How a small helical binder meets a CENP-V/GFA domain

The target is a CENP-V/GFA domain-containing protein from Pseudomonadota. The binder covers a surface with a greasy centre, built mostly from strands, and a more polar rim where charged side chains and loops sit. The binder is a 66-residue minibinder, and its second helix does most of the touching. Every structure and every outcome below is computed by a model; nothing has been measured at the bench.

Target sequence: MQYKGSCHCGKLTFIAQGELTEALSCNCSICQKKGSLLWFLPQSEVEITVEDDTQATYQFNKHVIEHHFCKVCGIHPYAMGVDPQGNTICAINVRCIDDLELESIKINHFDGRSV
Starting binder sequence: GGLEELLKNDEEMMQMYIMGYYFYRQNKKKLLKKAKKKGKKKEMEKAIDEFLEMMEAFIERVKEQQ

Backbone model:
Amino acid sequence: MQYKGSCHCGKLTFIAQGELTEALSCNCSICQKKGSLLWFLPQSEVEITVEDDTQATYQFNKHVIEHHFCKVCGIHPYAMGVDPQGNTICAINVRCIDDLELESIKINHFDGRSV
Amino acid sequence: GGLEELLKNDEEMMQMYIMGYYFYRQNKKKLLKKAKKKGKKKEMEKAIDEFLEMMEAFIERVKEQQ
């Protein structure tokens, strides 16, 4: 199934192909501040379009995860990471999906701070 | 233990492994369908299942410590 979304100003857009039945709510330090609800896909199933060079990237620590955001409106519509086997994963913030009823999907919670 | 200690001491590494866990959990069927077309389904399934089993055990231990 195809899902479309964007940042608030529309300059970062994505088209994602897959089955969206659940999303992850992680309470690690950066995820808690972003408020993102994450859906994970192979990068090959996501098409990203960037207008006017508006995508910026934040990385910290070992720079394993690329946290992408819009320089204009500040929204984080997606991130890129690598799994332990070296595959590139796209994490879609489902809050940025057009016309998605969030109550229709399961939210899994992971408490990363209590580890 | 070596992996469990790594994950407990590095929040970004924890994020990477949890991201991988949910990625494979959500995409296993699609990935195996593609691997079958390339004649690599058995190898891929073993790798995915071993990773998922390891992470499920880790997550369960974390819940028991809460």
């Amino acid at each position: 199934m195809q899902y479309k979304g964007s940042c608030h100003c529309g300059k970062l857009t994505f088209i994602a192909q897959g089955e969206l039945t659940e999303a992850l709510s992680c309470n690690c330090s950066i995820c808690q501040k972003k408020g993102s609800l994450l859906w994970f896909l192979p990068q090959s199933e996501v098409e990203i379009t960037v207008e006017d060079d508006t995508q910026a990237t934040y990385q910290f620590n070992k720079h394993v995860i690329e946290h992408h955001f819009c320089k204009v409106c500040g929204i984080h519509p997606y991130a890129m990471g690598v799994d332990p086997q070296g595959n590139t994963i796209c994490a879609i913030n489902v809050r940025c999906i057009d016309d998605l009823e969030l109550e229709s999907i399961k939210i899994n919670h992971f408490d990363g701070r209590s580890v | 233990g070596g992996l469990e200690e790594l994950l407990k001491n590095d929040e970004e590494m924890m994020q990477m492994y949890i991201m991988g866990y949910y990625f494979y959990r959500q995409n296993k069927k699609k990935l195996l369908k593609k691997a079958k077309k390339k004649g690599k389904k058995k190898e891929m399934e073993k790798a995915i299942d071993e990773f998922l089993e390891m992470m499920e055990a880790f997550i369960e231990r974390v819940k028991e410590q809460q």

In the starting model, the binder's Phe23 lies against the target's Phe40, Leu41, Pro42 and Ile89. Its Glu12 reaches the target loop from Asn61 to Ile65, and its Arg25 pairs with the target's Glu22. Each design below changes the parent, meaning the best design so far.

1. Where does the Y24E/Q26N design land relative to the parent? Above it, by prediction, so it becomes the new parent. Both positions are on the binder's helix 2. Tyr24 hydrogen-bonds to the target's Asp83, Gln85 and Asn87; Glu24 keeps the last two but brings a like charge near Asp83. Gln26 bonds to the backbone of the target's Phe40, while Asn26 bonds to Glu22 instead. That new polar partner may help, but the swaps come together, so neither earns the credit alone.

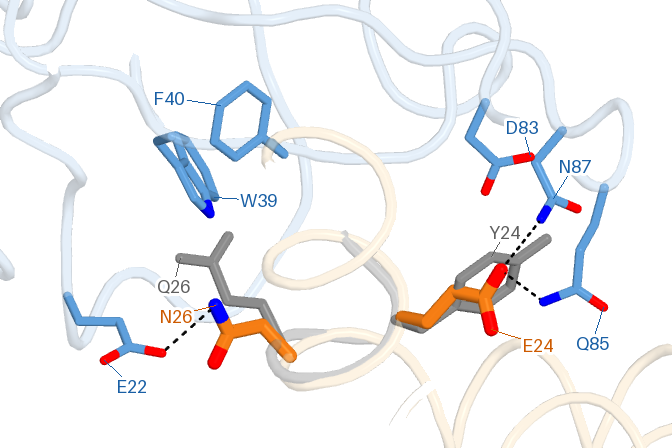
Y24E/Q26N, with the old side chains in gray, the new ones in orange and target residues in blue, including Glu22, Phe40, Asp83, Gln85 and Asn87. The close-ups each come from a single predicted structure, whose polar contacts are dashed; the discussion ignores those that don't recur across predictions.

2. Comparing with the parent, has E12Q improved binding to the target? No, predicted binding is on a par, and the parent stays. Glu12, on helix 2, hydrogen-bonds to the backbone of the target's Lys62, Val64 and Ile65. Gln12 loses those bonds and keeps only its packing against Phe60 and Asn61. The binder's Asp10 also loses its bond to Asn61. The contacts alone do not explain why so much loss costs so little.

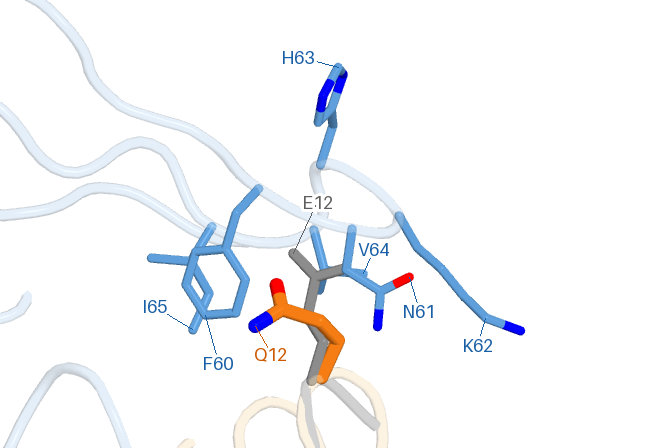
E12Q beside the target loop from Phe60 to Ile65.

3. True or false: K8E/F23R makes the binder a weaker binder of the target? True, and far weaker by prediction, so the parent stays. Residue 8, on helix 1, rests against the target's Val115 before and after. Phe23, on helix 2, gives up Phe40 and Leu41 when it becomes arginine, though Arg23 gains a salt bridge with Asp83. A charged side chain probably suits this greasy patch poorly, even with that new partner, but the two swaps were not separated.

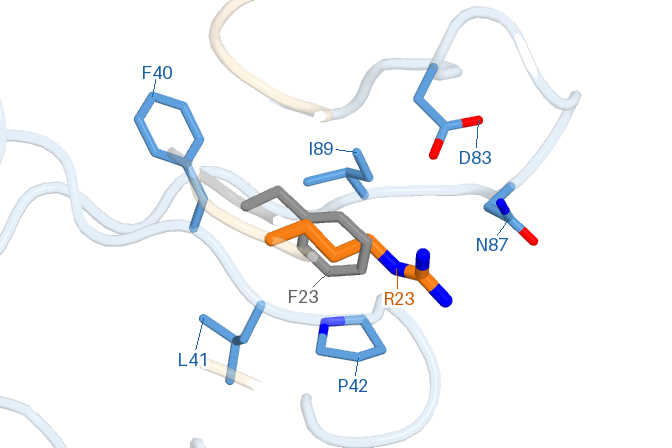
The F23R part of the double swap, near the target's Phe40, Leu41, Pro42, Asp83, Asn87 and Ile89.

4. Is complex formation with the target favoured or disfavoured by F23Y? Disfavoured, the model predicts, and the parent is kept. Tyr23 touches the same target residues as Phe23 did: Phe40, Leu41, Pro42, Asn87 and Ile89. The ring survives and the contact list is unchanged, so the likely cost is the added polar hydroxyl in mostly greasy surroundings.

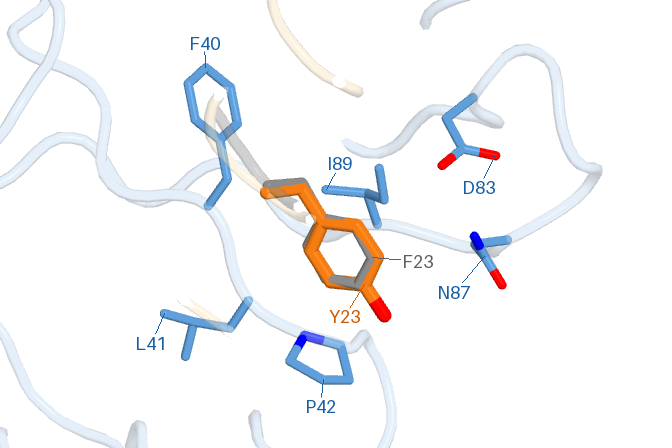
F23Y among the target's Phe40, Leu41, Pro42, Asp83, Asn87 and Ile89.

5. Would the Q15V/K34E design outcompete the parent for the target? Yes, plausibly it would, as modelled, and it becomes the new parent. On helix 2, residue 15 sits against the target's Cys28 and Ile65 both before and after. Valine, being nonpolar, may suit those neighbours better than glutamine. Residue 34, further along the helix, has no steady target contact in either form. Still, the swaps were made together, so the gain cannot be pinned on Val15.

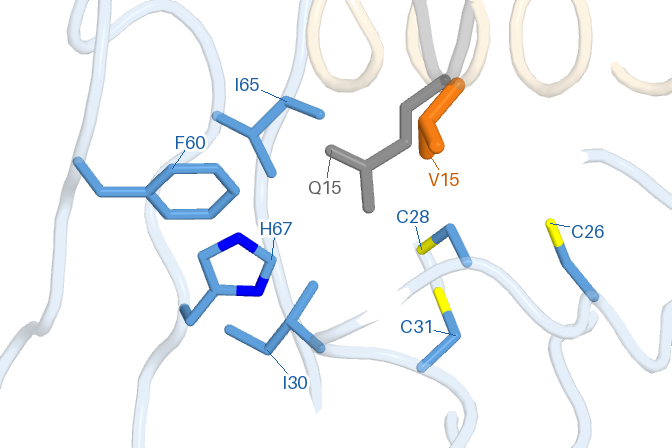
The Q15V part of the double swap, near the target's Cys28, Phe60 and Ile65.

6. Where does the G20A design land relative to the parent? Above it, by prediction, and it is carried forward. Gly20, on helix 2, comes only marginally close to the target's Asp83 and Ile89. Ala20 settles against Asp83. Nearby, the binder's Glu12 gains a hydrogen bond to Asn61 and Met13 meets Val64, while Met19 loses Ile89. A small side chain seems to fill a little space without crowding. This swap was made alone, so the gain is its own.

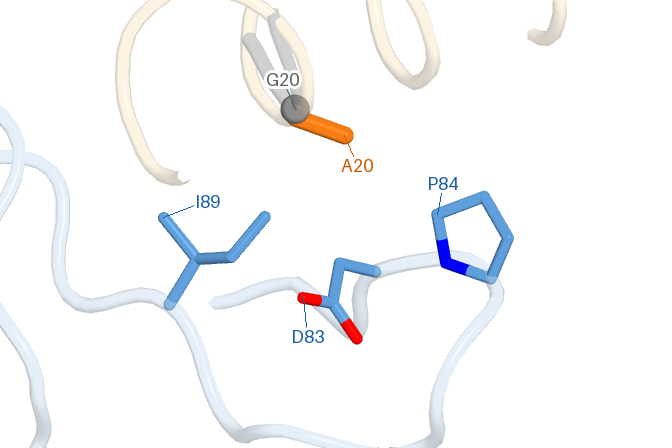
G20A near the target's Asp83, Pro84 and Ile89.

7. Comparing with the parent, has R25Y/N26R improved binding to the target? No, predicted binding has declined severely, and the parent stays. These neighbours on helix 2 both serve the target's Glu22: Arg25 through a salt bridge, Asn26 through a hydrogen bond. The model cannot place the new complex reliably, so no new contacts can be described. Tyrosine cannot supply Arg25's positive charge, which may matter, but the share of each swap is unknown.

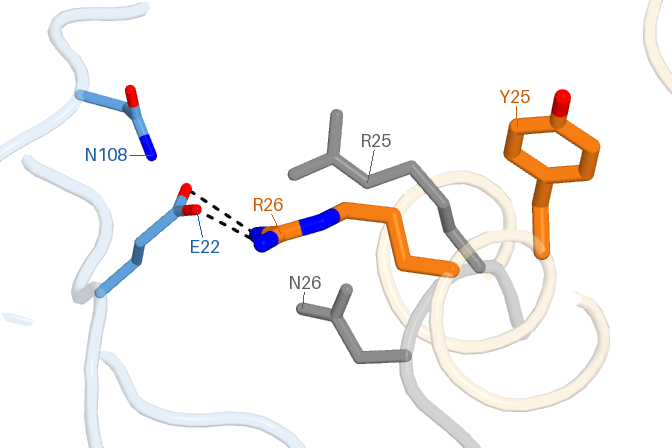
R25Y/N26R near the target's Glu22 and Asn108.

8. True or false: F23I/E24D makes the binder a weaker binder of the target? True, far weaker by prediction, and the parent is kept. Ile23 still meets the target's Phe40, Leu41, Pro42 and Ile89 but loses Asp83 and Asn87. Asp24 has no steady contact, whereas Glu24 rested against Asp83. Isoleucine is greasy but has no aromatic ring, which may be part of the loss; the shorter acid at 24 may be another.

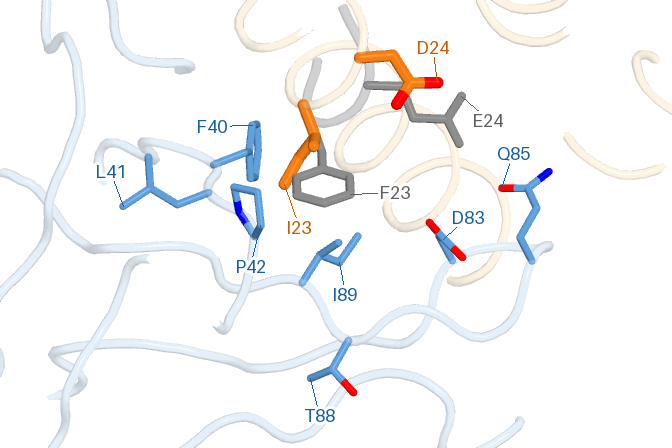
F23I/E24D near the target's Phe40, Leu41, Pro42, Asp83, Gln85 and Ile89.

9. Is complex formation with the target favoured or disfavoured by E12A? Strongly disfavoured, the model predicts, so the parent stays. Glu12 now touches the target's Phe60, Asn61, Val64 and Ile65, and hydrogen-bonds to Asn61 and to the backbone of Lys62, Val64 and Ile65. With alanine the model finds no dependable placement. Alanine is both small and nonpolar, whereas the glutamine tried earlier, which held level, kept the size and polarity.

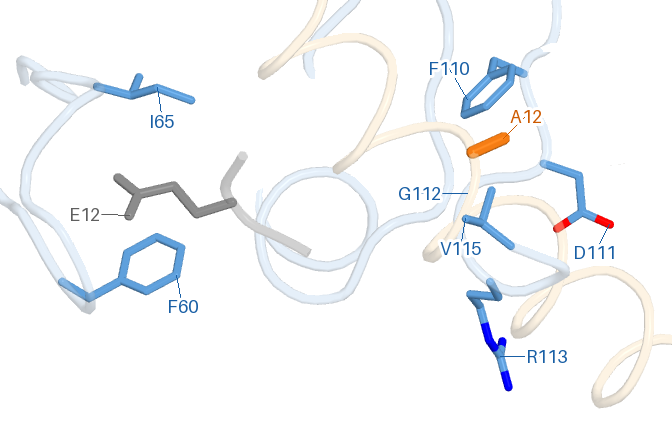
E12A laid onto the earlier design's pose, near the target's Phe60, Ile65 and Phe110.

10. Would the M19F design outcompete the parent for the target? Plausibly not; the two look evenly matched in the model, and the parent stays. Met19, on helix 2, meets only the target's Phe40. Phe19 reaches Leu24, Cys31, Leu38 and Ile65 as well. Elsewhere, the binder's Glu12 loses its bond to Asn61 and Lys30 its salt bridge with Glu45. Greasy gains and polar losses may roughly cancel.

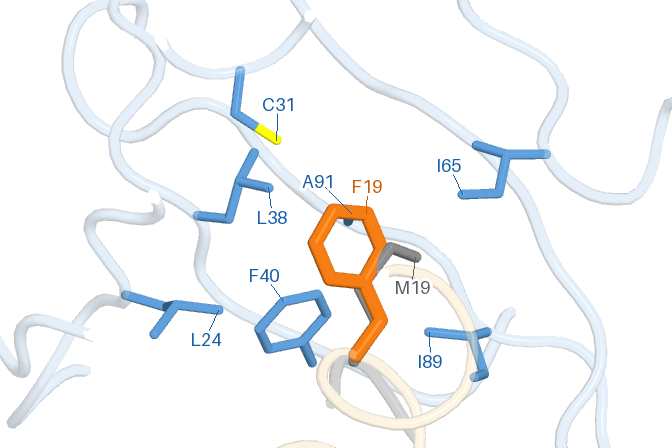
M19F near the target's Leu24, Cys31, Leu38, Phe40 and Ile65.

11. Where does the D10G/E24D design land relative to the parent? Far below it, by prediction, and the parent is kept. Asp10, in the loop before helix 2, hydrogen-bonds to the target's Asn61 and forms a salt bridge with Lys62. Glycine has no side chain to do either. The model offers no reliable placement, and E24D comes along too, so Asp10's own weight stays uncertain.

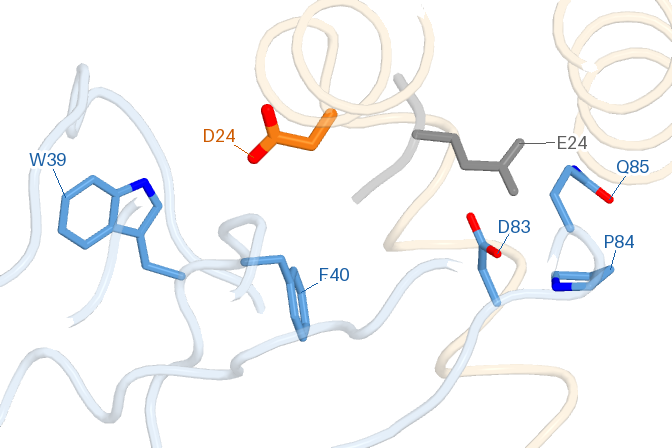
The E24D part of the double swap, laid onto the earlier design's pose, near the target's Phe40, Asp83, Pro84 and Gln85.

12. Comparing with the parent, has K8P/F23T improved binding to the target? No, predicted binding has dropped steeply, and the parent stays. Pro8 moves from the target's Val115 to Lys62. Thr23 keeps Leu41, Pro42 and Ile89 but loses Phe40, Asp83 and Asn87, and the binder's Glu12 loses its hold on Phe60 and Asn61. Threonine is smaller and more polar than phenylalanine, a likely handicap here, though K8P may contribute.

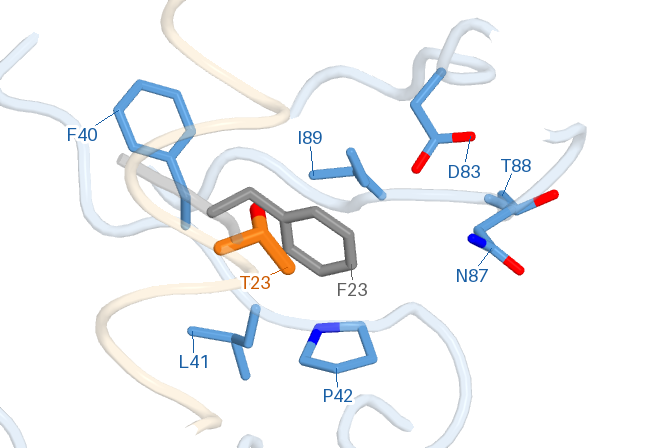
The F23T part of the double swap, near the target's Phe40, Leu41, Pro42, Asp83, Asn87 and Ile89.

13. True or false: L7M/E34N makes the binder a weaker binder of the target? False; its predicted binding hardly shifts, and the parent stays. Residue 7, on helix 1, only grazes the target's Val115 as leucine or methionine. Residue 34 has no steady target contact as glutamate or asparagine. With so little interface involved, a flat result is unsurprising.

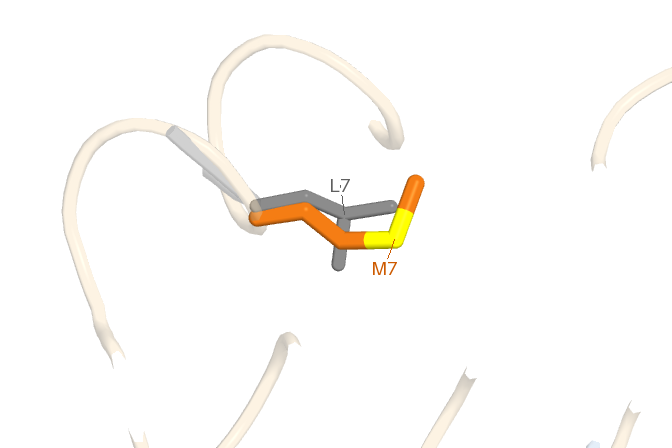
The L7M part of the double swap, with no target residue close enough to be drawn.

14. Is complex formation with the target favoured or disfavoured by E24I? Strongly disfavoured, by prediction, and the parent is kept. Glu24 lies against the target's Asp83 despite the like charge. Ile24 removes that clash of charges yet makes only faint contact with Asp83 and Gln85. Around it, the binder's Phe23 loses Asn87 and Glu12 loses its bond to Asn61. A greasy side chain probably gains little beside such polar neighbours.

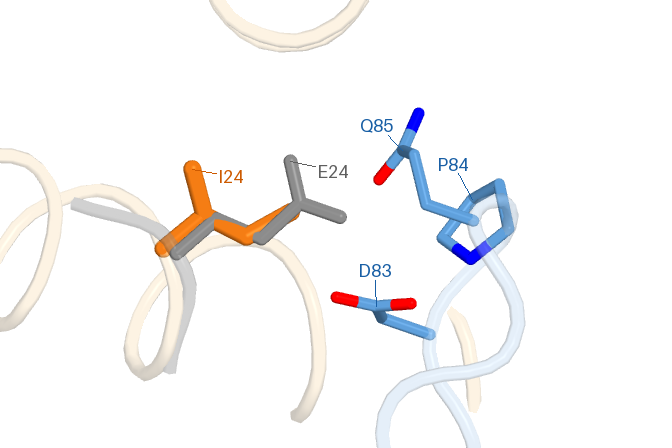
E24I near the target's Asp83, Pro84 and Gln85.

15. Would the E11S/E12T design outcompete the parent for the target? No, plausibly it would lose, as modelled, and the parent stays. Glu11 hydrogen-bonds to the target's Ser29, including its backbone; Ser11 has no steady contact. Thr12 keeps Asn61 but drops Phe60, Val64, Ile65 and the backbone bonds. Both new side chains are shorter, which may explain the lost reach, but the cost cannot be divided between them.

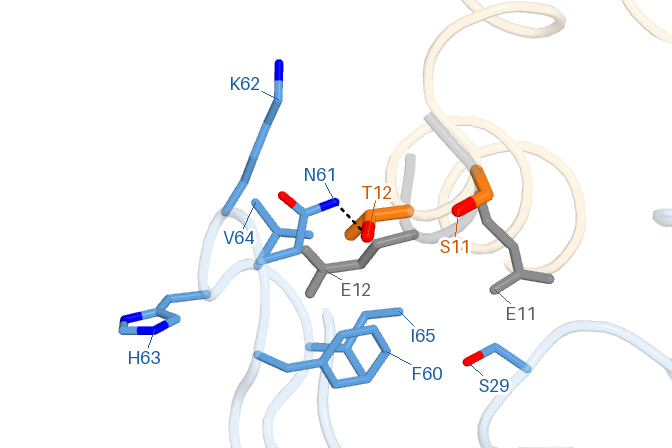
E11S/E12T near the target's Ser29 and the loop from Phe60 to Ile65.

16. Where does the V62I design land relative to the parent? On par, by prediction, so the parent stays. Val62, on helix 3, rests against the target's Val115. Ile62 adds Phe110, and the binder's Gln66 gains a hydrogen bond to Ser114, but the binder's Phe58 lets go of Val115. One greasy side chain replaces another, and the small changes may balance.

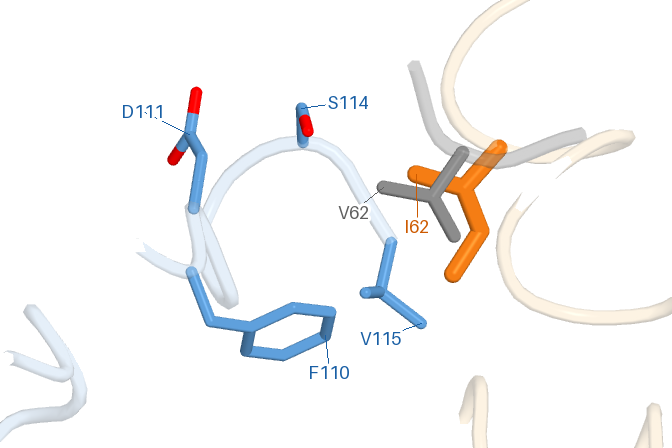
V62I near the target's Phe110, Asp111, Ser114 and Val115.

17. Comparing with the parent, has R25E improved binding to the target? No, predicted binding has declined drastically, and the parent is kept. Arg25 forms a salt bridge with the target's Glu22. Glutamate would set a negative charge where a positive one paired with Glu22, so repulsion is the likely reason. The model gives no trustworthy placement, but this swap stands alone, so the loss belongs to position 25.

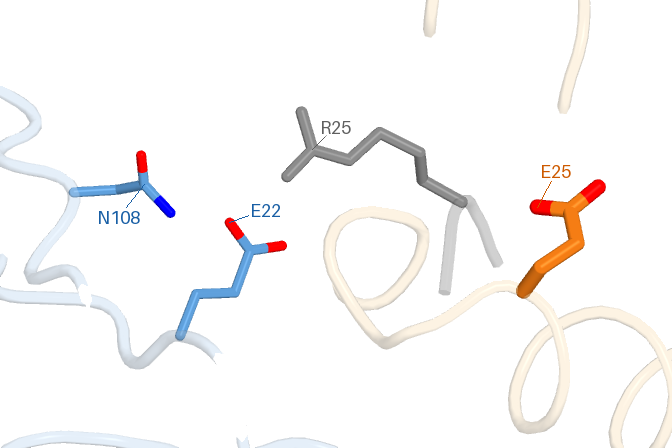
R25E laid onto the earlier design's pose, near the target's Glu22 and Asn108.

18. True or false: E24M makes the binder a weaker binder of the target? True, it is predicted to become weaker, and the parent stays. Met24 still rests against the target's Asp83, as Glu24 did, while the binder's Glu12 loses its bond to Asn61. As with isoleucine, a nonpolar side chain may be a poor match for this polar edge.

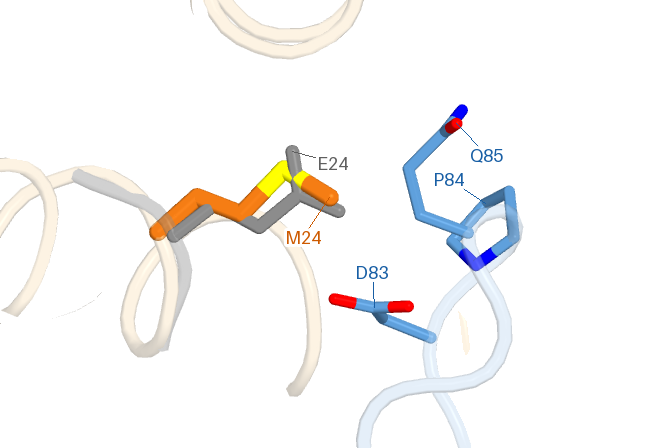
E24M near the target's Asp83, Pro84 and Gln85.

19. Is complex formation with the target favoured or disfavoured by V15L? Neither; predicted formation is unaffected, and the parent stays. Leu15 keeps the target's Cys28 and Ile65 and adds Cys26 and Cys31. In exchange, the binder's Tyr17 loses Pro84 and Lys30 loses its salt bridge with Glu45. Both versions are greasy, and the extra contact may only offset those losses.

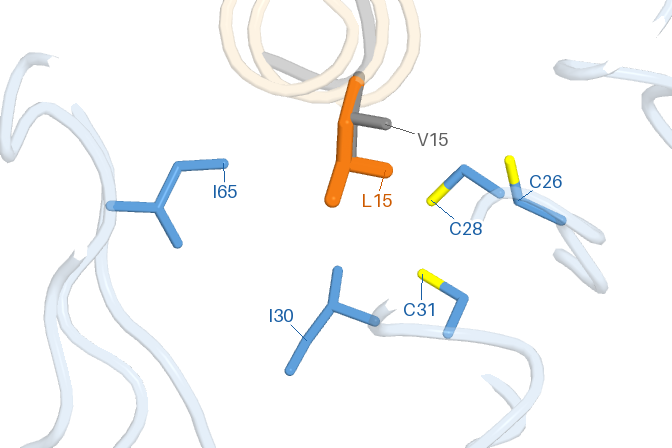
V15L near the target's Cys26, Cys28, Cys31 and Ile65.

The overall best is therefore the G20A design, which also carries Y24E, Q26N, Q15V and K34E. It is predicted to bind far better than the starting binder.

Final binder sequence: GGLEELLKNDEEMMVMYIMAYYFERNNKKKLLKEAKKKGKKKEMEKAIDEFLEMMEAFIERVKEQQ

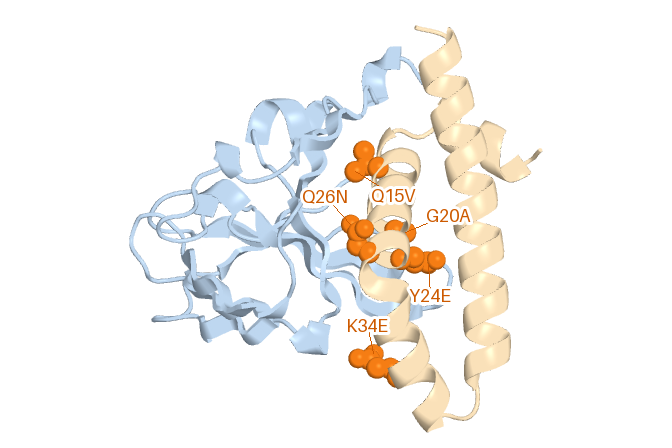
The whole final complex, with the target in pale blue, the binder in pale orange and the side chains that differ from the start as orange spheres.

What does this target want from a binder? The predictions favor a greasy aromatic side chain at position 23, against the target's Phe40, Leu41, Pro42 and Ile89. Tyrosine alone is worse there, and arginine, isoleucine and threonine fall far behind, each with a companion swap. They favor a positive charge at 25 to meet Glu22, and warn against a negative one. At 12 they favor a long polar side chain reaching the loop from Asn61 to Ile65: glutamine holds level, alanine fails badly.

At 24, glutamate is favored over isoleucine and methionine, even though its charge sits near Asp83. Alanine at 20 is favored over glycine. Asparagine at 26 and a nonpolar side chain at 15 look promising, but each arrived with another swap; leucine at 15 merely matches valine. Asp10 and Glu11 make sensible polar contacts with Asn61, Lys62 and Ser29, though neither was tested alone. Positions 19 and 62 accept another greasy side chain without predicted gain. Above all, added contacts are not enough: they should come without loosening the polar holds around them.